# Nanobody design against Soj

The target is the bacterial sporulation initiation inhibitor protein Soj.

Target sequence: MAKIIAIVNQKGGVGKTTTAVNITAALALSGAKVLLCDFDPQANATSGLGVDKKIVTNSVYDMLINEALPEKCVTHTEYGDVIPSCSALAGATVELISLEKREYRLQKQLDYLRSAYDYILIDCPPSLELLTLNALCASDSILIPVQCEYYALEGLSDLMSTMRAVKRTLNPRLEIFGVLLTMFDGRTNFSNQVAQEVRRHFPGKTFKSVIPRNVRIAEAPSYGVPVFAYDRTSKGALAYMAVAEEILRK

Starting nanobody, numbered sequentially rather than by an antibody scheme: QVQLVETGGGSVQAGDSLTLSCAASERISSFIVMGWYRQVPGKEREPVAALIPEFDFTNYADSVEGRFTISRDNAKNTMYLRMSSLKPEDTAVYYCAAKGRAPYGPPKDYWGQGTQVTVSS

The two are predicted to dock like this:
């Protein structure tokens, strides 16, 4: 039965989608059966795994709103399987408001796929609203990418408040899978203070591996490939492989 | 409705210390972040110090680091700013601010009315 892990942070630019794409590919390269559910209307994870948005016939929107069969929404790629996103998902919050069990629609659909995969990853939108609530209700745990900068701990506190509310009222099984430090720059005193506080507050839950700032990570999306396929010897590729190894050991 | 009330402002000489208080109508733990801002007439309001209650994490503007200390008394629902080694440049109106928790929506911002601090040469 798959572990369902939501990749969540409401702060944009922290490496959320990059983490989703590259962890999916790294786990698949290690022999795991991995599905990435692209749950962001921008569909950057879809493009990042090389899926052409123009030819997608069944997306996460169709699965969520129109109850399309989950197995028909899966696209197979060289780097793992994907449920693609599309821009129509941006309107789904409004459509969900009036629906019965509106927080559980993604859970119902992804539960049908659990027996087919070792891991199901959800790339969440950068918001803490109804789409993200669907992802949190569908998930066993959350993976939190954190860039160590001024707003990081405030954003993390906000996310923890949402997680606790979801755990109390909607999904009692929800846990923290881990916290991943991204684009880390150990040269500044402030970045080190934030990293130290994250490690102290999440003992045993902060990934040992850190994702460095790396040009190859930034370049790979324009080619529609994960960083390992773009430049397998880059510091970025090696860092995501190390993160995947930590995930496999849990 | 959340209320924040600043006290402790006043006039002091350069080198003196002063402690500001911010009494909150709710528990400190109910906020995502609390902090102090200051504003000199004709300038934009600027951050001075911040406290993130969940992590007991504090952060300071470069201009005050080492001289100012933010702290709290949870029993009194009160946040403090201890200002030492005051300089004339610290003269401003000081505001207490907080963001409330909003688990299913954007956080709400709350501000106090401000308290004047004047530092003479």
């Amino acid at each position: 039965m798959a572990k369902i892990i939501a990749i969540v942070n409401q702060k944009g630019g922290v490496g959320k989608t990059t983490t989703a794409v590259n962890i999916t590919a790294a786990l698949a390269l290690s022999g795991a059966k991995v599905l990435l559910c692209d749950f962001d209307p921008q569909a950057n994870a879809t493009s990042g795994l090389g899926v052409d948005k123009k030819i997608v016939t069944n997306s996460v929107y169709d699965m969520l709103i129109n109850e399309a069969l989950p197995e028909k929404c899966v696209t197979h790629t060289e780097y793992g399987d994907v449920i693609p996103s599309c821009s129509a998902l941006a309107g789904a919050t409004v459509e969900l408001i009036s629906l019965e069990k509106r927080e559980y629609r993604l859970q119902k659909q992804l539960d049908y796929l659990r027996s087919a995969y070792d891991y199901i990853l959800i790339d969440c939108p950068p918001s803490l609203e109804l789409l993200t609530l669907n992802a949190l209700c569908a998930s066993d745990s959350i993976l939190i990418p954190v860039q160590c900068e001024y707003y990081a701990l405030e954003g993390l506190s906000d996310l923890m408040s949402t997680m606790r509310a979801v755990k109390r009222t909607l999904n009692p099984r929800l846990e923290i899978f881990g916290v991943l430090l991204t684009m880390f720059d150990g040269r500044t005193n402030f970045s080190n203070q934030v990293a130290q506080e994250v490690r102290r507050h999440f003992p045993g839950k902060t990934f040992k591996s850190v994702i460095p700032r790396n040009v190859r990570i930034a370049e790979a999306p324009s080619y529609g490939v994960p960083v390992f396929a773009y430049d397998r010897t880059s510091k970025g590729a090696l860092a995501y492989m190390a993160v995947a190894e930590e995930i496999l050991r849990k | 409705q959340v209320q924040l009330v600043e006290t402790g402002g006043g006039s002091v000489q350069a080198g003196d210390s002063l402690t500001l208080s911010c009494a909150a109508s709710e528990r400190i733990s109910s906020f995502i972040v609390m902090g102090w801002y200051r504003q000199v007439p004709g300038k934009e309001r600027e951050p001075v110090a911040a406290l993130i209650p969940e992590f007991d994490f504090t952060n300071y503007a470069d201009s005050v680091e080492g001289r100012f200390t933010i702290s709290r008394d949870n029993a009194k629902n009160t946040m403090y700013l201890r200002m030492s080694s005051l300089k004339p440049e610290d003269t401003a109106v000081y505001y207490c601010a907080a963001k409330g928790r909003a688990p299913y929506g954007p956080p709400k911002d709350y501000w106090g009315q401000g308290t004047q601090v004047t530092v003479s040469s």

All structures and outcomes here are computed predictions, and none has been measured.

## 1. I52→Y and F57→Y

Both substitutions lie in the binder's CDR2, where I52 rests against target L153 and E154, and F57 against target L153, F190 and E197. The predicted outcome is a large loss of binding relative to the starting design, which is retained. The mutant cannot be placed reliably on the target. Added bulk at 52 or a hydroxyl at 57 may fit poorly around target L153, but the two effects cannot be separated.

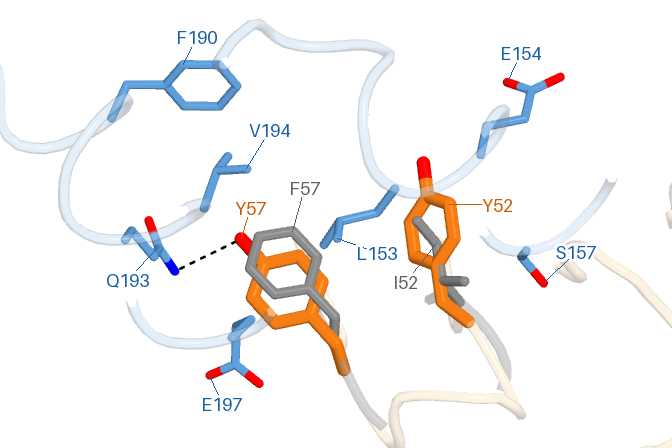
Binder I52→Y and F57→Y near target L153, E154, F190 and E197, with old side chains gray, new ones orange and target residues blue. Each close-up shows one of several predicted models, with close polar atoms joined by dashes; the discussion ignores those that don't recur across predictions.

## 2. I52→V and Y104→F

Binder I52 touches target L153 and E154. In CDR3, Y104 lies against target L133 and A165 and hydrogen-bonds to T169 and the A165 backbone. Together, the substitutions are predicted to stabilize the complex, making this mutant the best design so far. V52 keeps the same neighbors, while F104 keeps the packing without the hydrogen bonds. This largely nonpolar patch may prefer a plain ring, though the gain could come from either substitution.

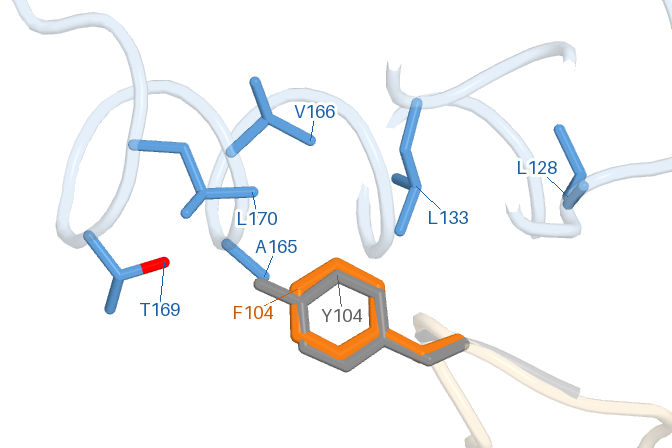
Binder Y104→F beside target L133, A165, V166, T169 and L170.

## 3. F55→L

Binder F55, in CDR2, sits among target L153, L156, S157, H201 and F202. As a result of F55→L, much of the predicted affinity is lost, and the substitution is dropped. No dependable bound arrangement emerges. Leucine is also hydrophobic, so the site probably needs the size or flat shape of the ring as well.

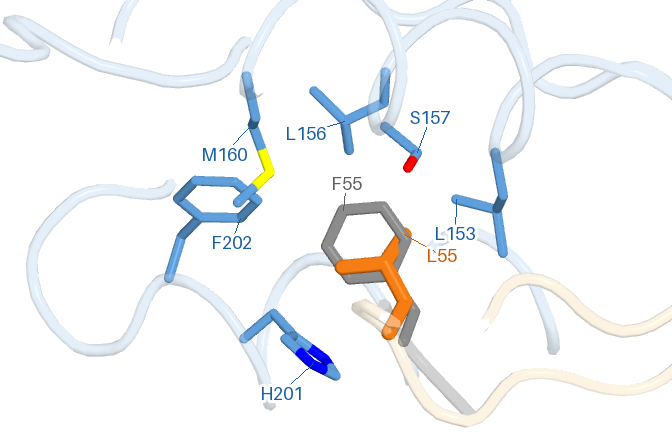
Binder F55→L among target L153, L156, S157, H201 and F202.

## 4. P107→L

Binder P107, in CDR3, only grazes target D158. With P107→L, the binder's modelled hold on the target tightens, and the substitution is carried forward. L107 makes no lasting contact itself. Instead, binder R101 gains a salt bridge to target D158 and binder F104 reaches target V166, while binder E54 and R101 lose their hydrogen bonds to target S157. Leucine in place of the rigid proline may let the loop settle more favorably.

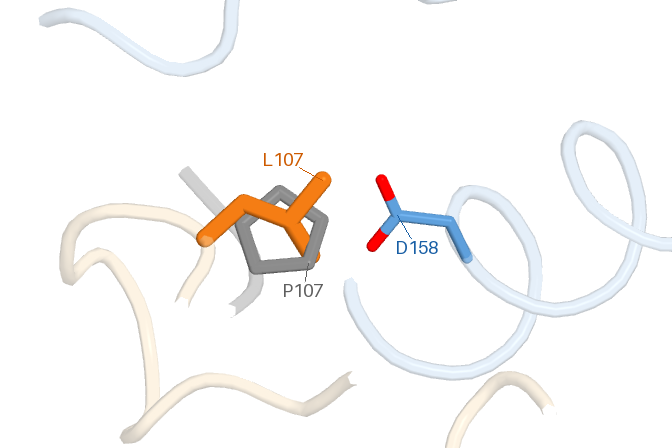
Binder P107→L near target D158.

## 5. P103→A

Binder P103, also in CDR3, brushes target A165. Predicted affinity after P103→A shows no real departure from the best design so far, so proline stays. Alanine touches A165 just as lightly, and binder E54 picks up packing against target M160. This side chain appears to contribute little.

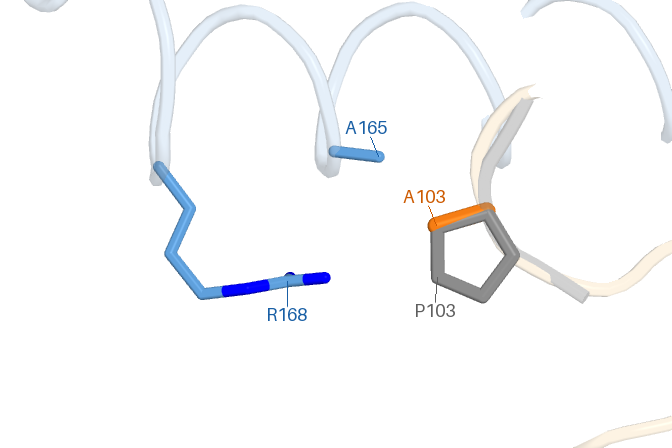
Binder P103→A near target A165 and R168.

## 6. F57→Q and R101→M

Binder F57 now contacts target L153, Q193 and E197, while R101 lies against target L128 and pairs with D158. Carrying both substitutions, the binder is predicted to bind far more weakly than the best design so far, and neither is kept. Its position on the target becomes uncertain. The mutant gives up an aromatic ring and a positive charge, and either loss could be responsible.

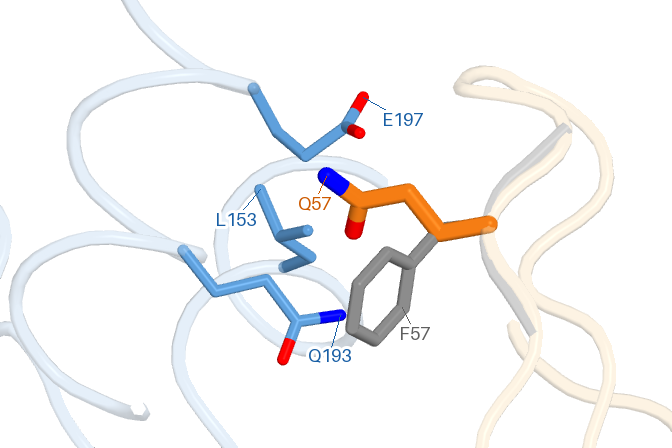
Binder F57→Q, laid onto the earlier design's pose, beside target L153, Q193 and E197.

## 7. M34→I

Binder M34, in CDR1, has no persistent contact with the target. The computed outcome of M34→I is no real change in binding, and methionine remains. Isoleucine does not engage the target either, which is consistent with a neutral hydrophobic swap outside the contact surface.

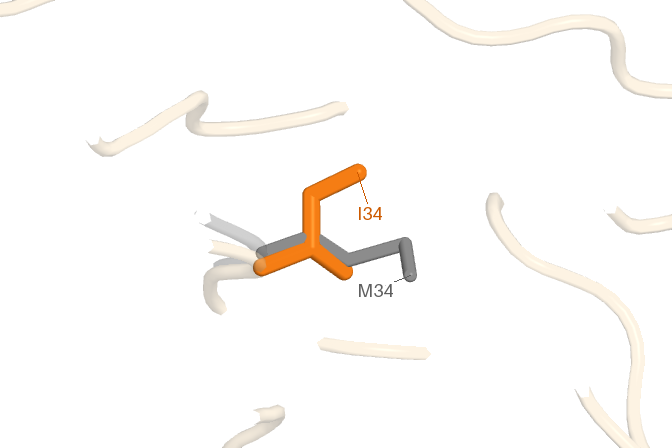
Binder M34→I, with no target residue close enough to draw.

## 8. G100→Y

Binder G100, in CDR3, makes no regular contact with the target. G100→Y is predicted to stabilize the complex and joins the best design so far. The tyrosine also stays off the target, but binder I32 gains packing against target S157, and binder F55 loses a backbone hydrogen bond to target H201. These shifts do not clearly explain the gain. Replacing a flexible glycine may steady the loop.

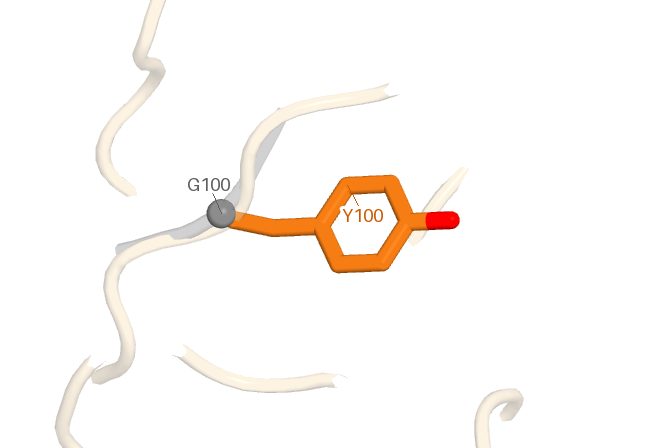
Binder G100→Y, with no target residue within drawing range.

## 9. F55→T and K99→R

Binder F55 occupies the site lined by target L153, L156, S157, H201 and F202, and K99 in CDR3 leans on target E154. As a result of these substitutions, predicted affinity falls sharply, and both are discarded. The mutant finds no convincing binding position. Given the result with leucine, the small, polar threonine is the likelier cause, although arginine's effect is not isolated.

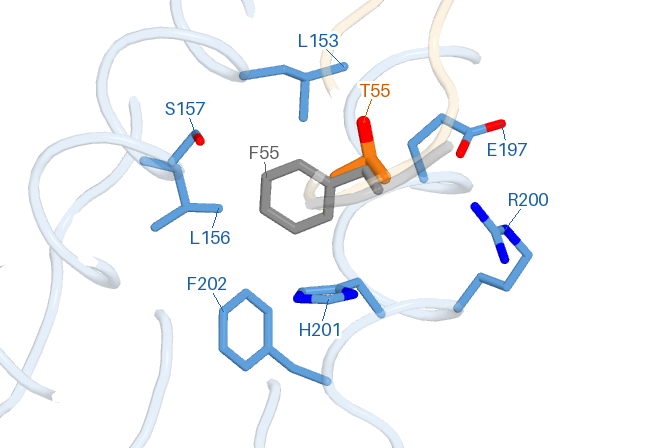
Binder F55→T among target L153, L156, S157, H201 and F202.

## 10. F55→I

This mutant changes only binder F55, whose ring spans target L153, L156, S157, H201 and F202. With F55→I, the predicted hold on the target loosens, so phenylalanine stays. I55 still touches L153 and H201 and gains a backbone hydrogen bond to H201, but no longer reaches L156, S157 or F202. Binder V52 gains contact with target Y150, while binder K99 loses target E154. Isoleucine seems to fill only part of the site, though why it fares better than leucine is unclear.

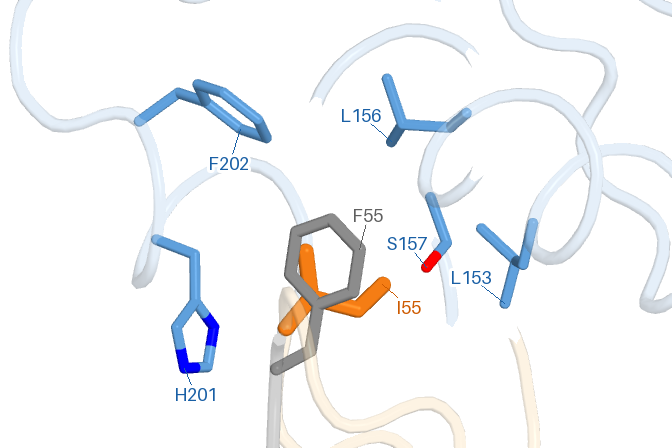
Binder F55→I among target L153, L156, S157, H201 and F202.

## 11. P103→A

The substitution from mutant 5 returns, now with Y100 present and binder P103 still just skimming target A165. Computed affinity stays level with the best design so far, and proline is again retained. Alanine lightly touches target A165 and R168, contacts that are probably too marginal to matter.

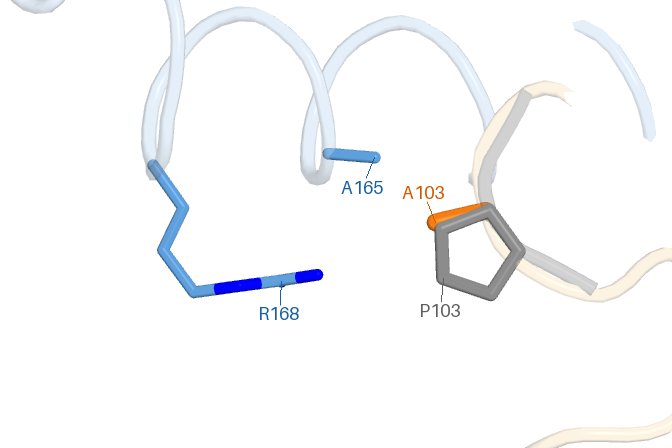
Binder P103→A beside target A165 and R168.

## 12. R101→W

Binder R101 rests on target L128 and forms a salt bridge with target D158. Carrying R101→W, the binder is severely impaired in predicted binding, so arginine is kept. No well-defined complex results. Tryptophan offers hydrophobic surface but cannot balance the aspartate's charge, and its bulk may also be hard to fit.

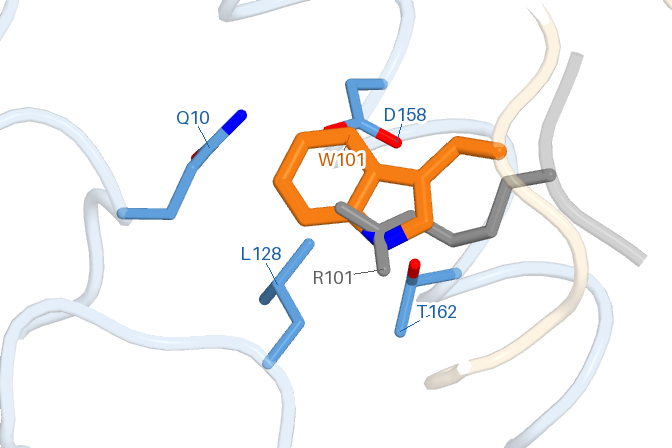
Binder R101→W, laid onto the earlier design's pose, near target Q10, L128, D158 and T162.

## 13. F57→L and R101→N

Binder F57 lies against target L153, Q193 and E197, and binder R101 against target L128 and D158. The predicted outcome of the pair is a large loss of binding, and neither is adopted. The binder has no reliable placement. Asparagine is polar but short and uncharged, which could suffice to explain the loss, so the effect of leucine at 57 remains unknown.

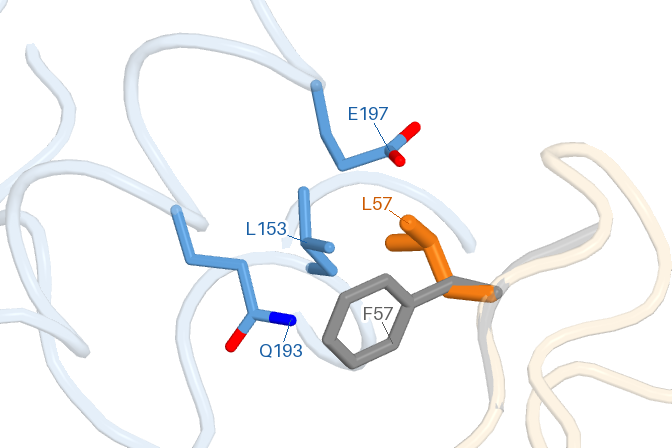
Binder F57→L, laid onto the earlier design's pose, next to target L153, Q193 and E197.

## 14. R101→Y

Here the only substitution is at binder R101, the partner of target L128 and D158. R101→Y is predicted to destabilize the complex greatly and is not kept. The bound arrangement is again unresolved. Tyrosine can donate a hydrogen bond, but like methionine, tryptophan and asparagine it is uncharged, suggesting that the salt bridge matters.

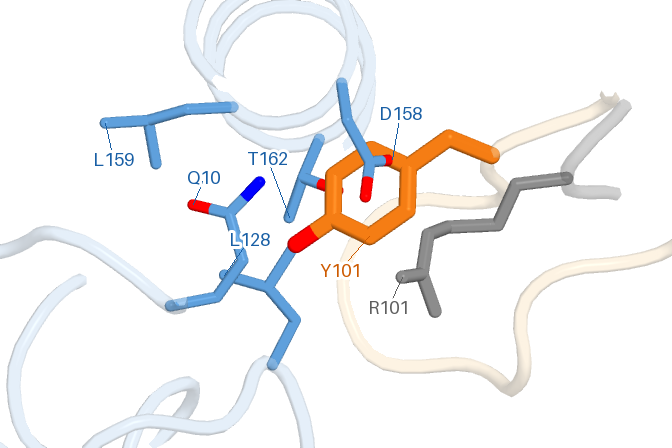
Binder R101→Y, laid onto the earlier design's pose, near target L128, D158, L159 and T162.

## 15. F55→Q

Binder F55 nestles between target L153, L156 and S157 on one side and H201 and F202 on the other. As a result of F55→Q, expected affinity drops steeply, and the best design so far stands. The mutant does not settle into a credible complex. A flexible, polar amide is probably a poor substitute for a ring in this mostly hydrophobic site.

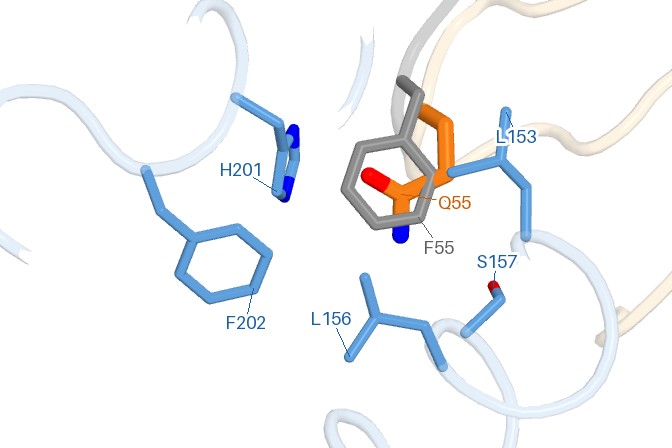
Binder F55→Q among target L153, L156, S157, H201 and F202.

## 16. V33→S

Binder V33, in CDR1, presses against target E154. With V33→S, the predicted hold on the target tightens, and this mutant becomes the best design so far. Serine preserves the packing and adds a hydrogen bond to E154, while binder E54 loses contact with target S157. A hydroxyl likely suits the carboxylate better than valine's methyl groups do.

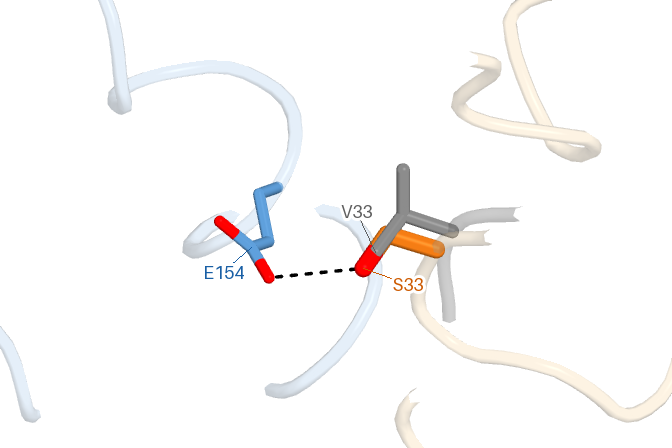
Binder V33→S beside target E154.

## 17. L107→F

Binder L107 makes only glancing contact with target D158. Predicted affinity after L107→F declines from that of the best design so far, so leucine stays. F107 touches D158 just as faintly. Binder K99 gains a salt bridge to target E154, but binder I32 loses its packing on target S157. The ring may disturb the loops, though the contacts alone do not account for the decline.

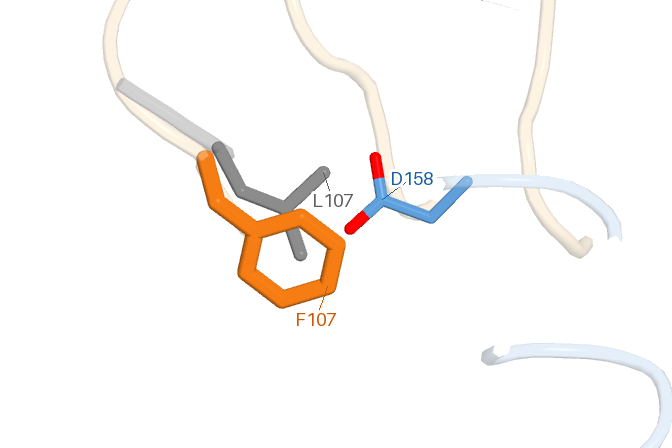
Binder L107→F near target D158.

## The final design and what Soj favors

The best design overall is mutant 16, which carries V33→S, I52→V, G100→Y, Y104→F and P107→L. It is predicted to bind far better than the starting nanobody, and its interface is modelled with confidence.

Final sequence: QVQLVETGGGSVQAGDSLTLSCAASERISSFISMGWYRQVPGKEREPVAALVPEFDFTNYADSVEGRFTISRDNAKNTMYLRMSSLKPEDTAVYYCAAKYRAPFGPLKDYWGQGTQVTVSS

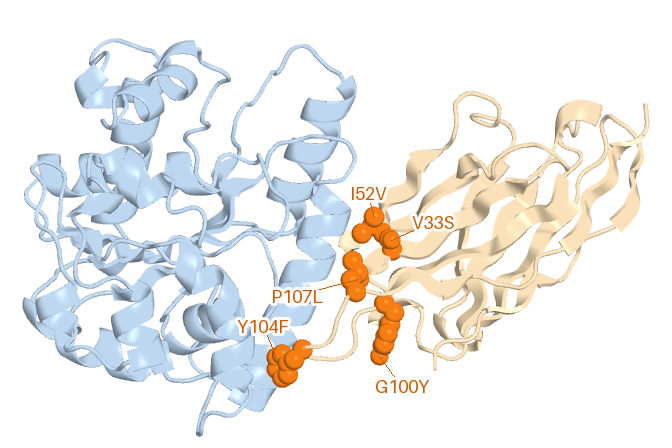
The final complex, with the target pale blue, the binder pale orange and side chains that differ from the start as orange spheres.

The predictions favor a binder with nonpolar rings on Soj's largely helical surface and polar partners for its acidic residues. The clearest preferences are phenylalanine at binder position 55, filling the site around target L153, L156, H201 and F202, and arginine at 101, pairing with target D158. Target E154 favors a small hydrogen-bond donor such as binder S33, with binder I32, V52 and K99 packed alongside.

Binder F57 covers target L153, F190 and Q193, and binder F104 covers target L133, A165, V166 and L170. Both are reasonable to keep, although neither position is tested alone. Binder E54 adds a salt bridge to target R164, and binder N59 a hydrogen bond to target Y150, both untested. Binder Y100 and L107 seem to help indirectly through the shape of CDR3, whereas I34 and A103 make little difference.

The predictions argue against aliphatic or polar replacements at binder position 55, uncharged residues at 101, tyrosines at 52 and 57 together, and phenylalanine in place of leucine at 107.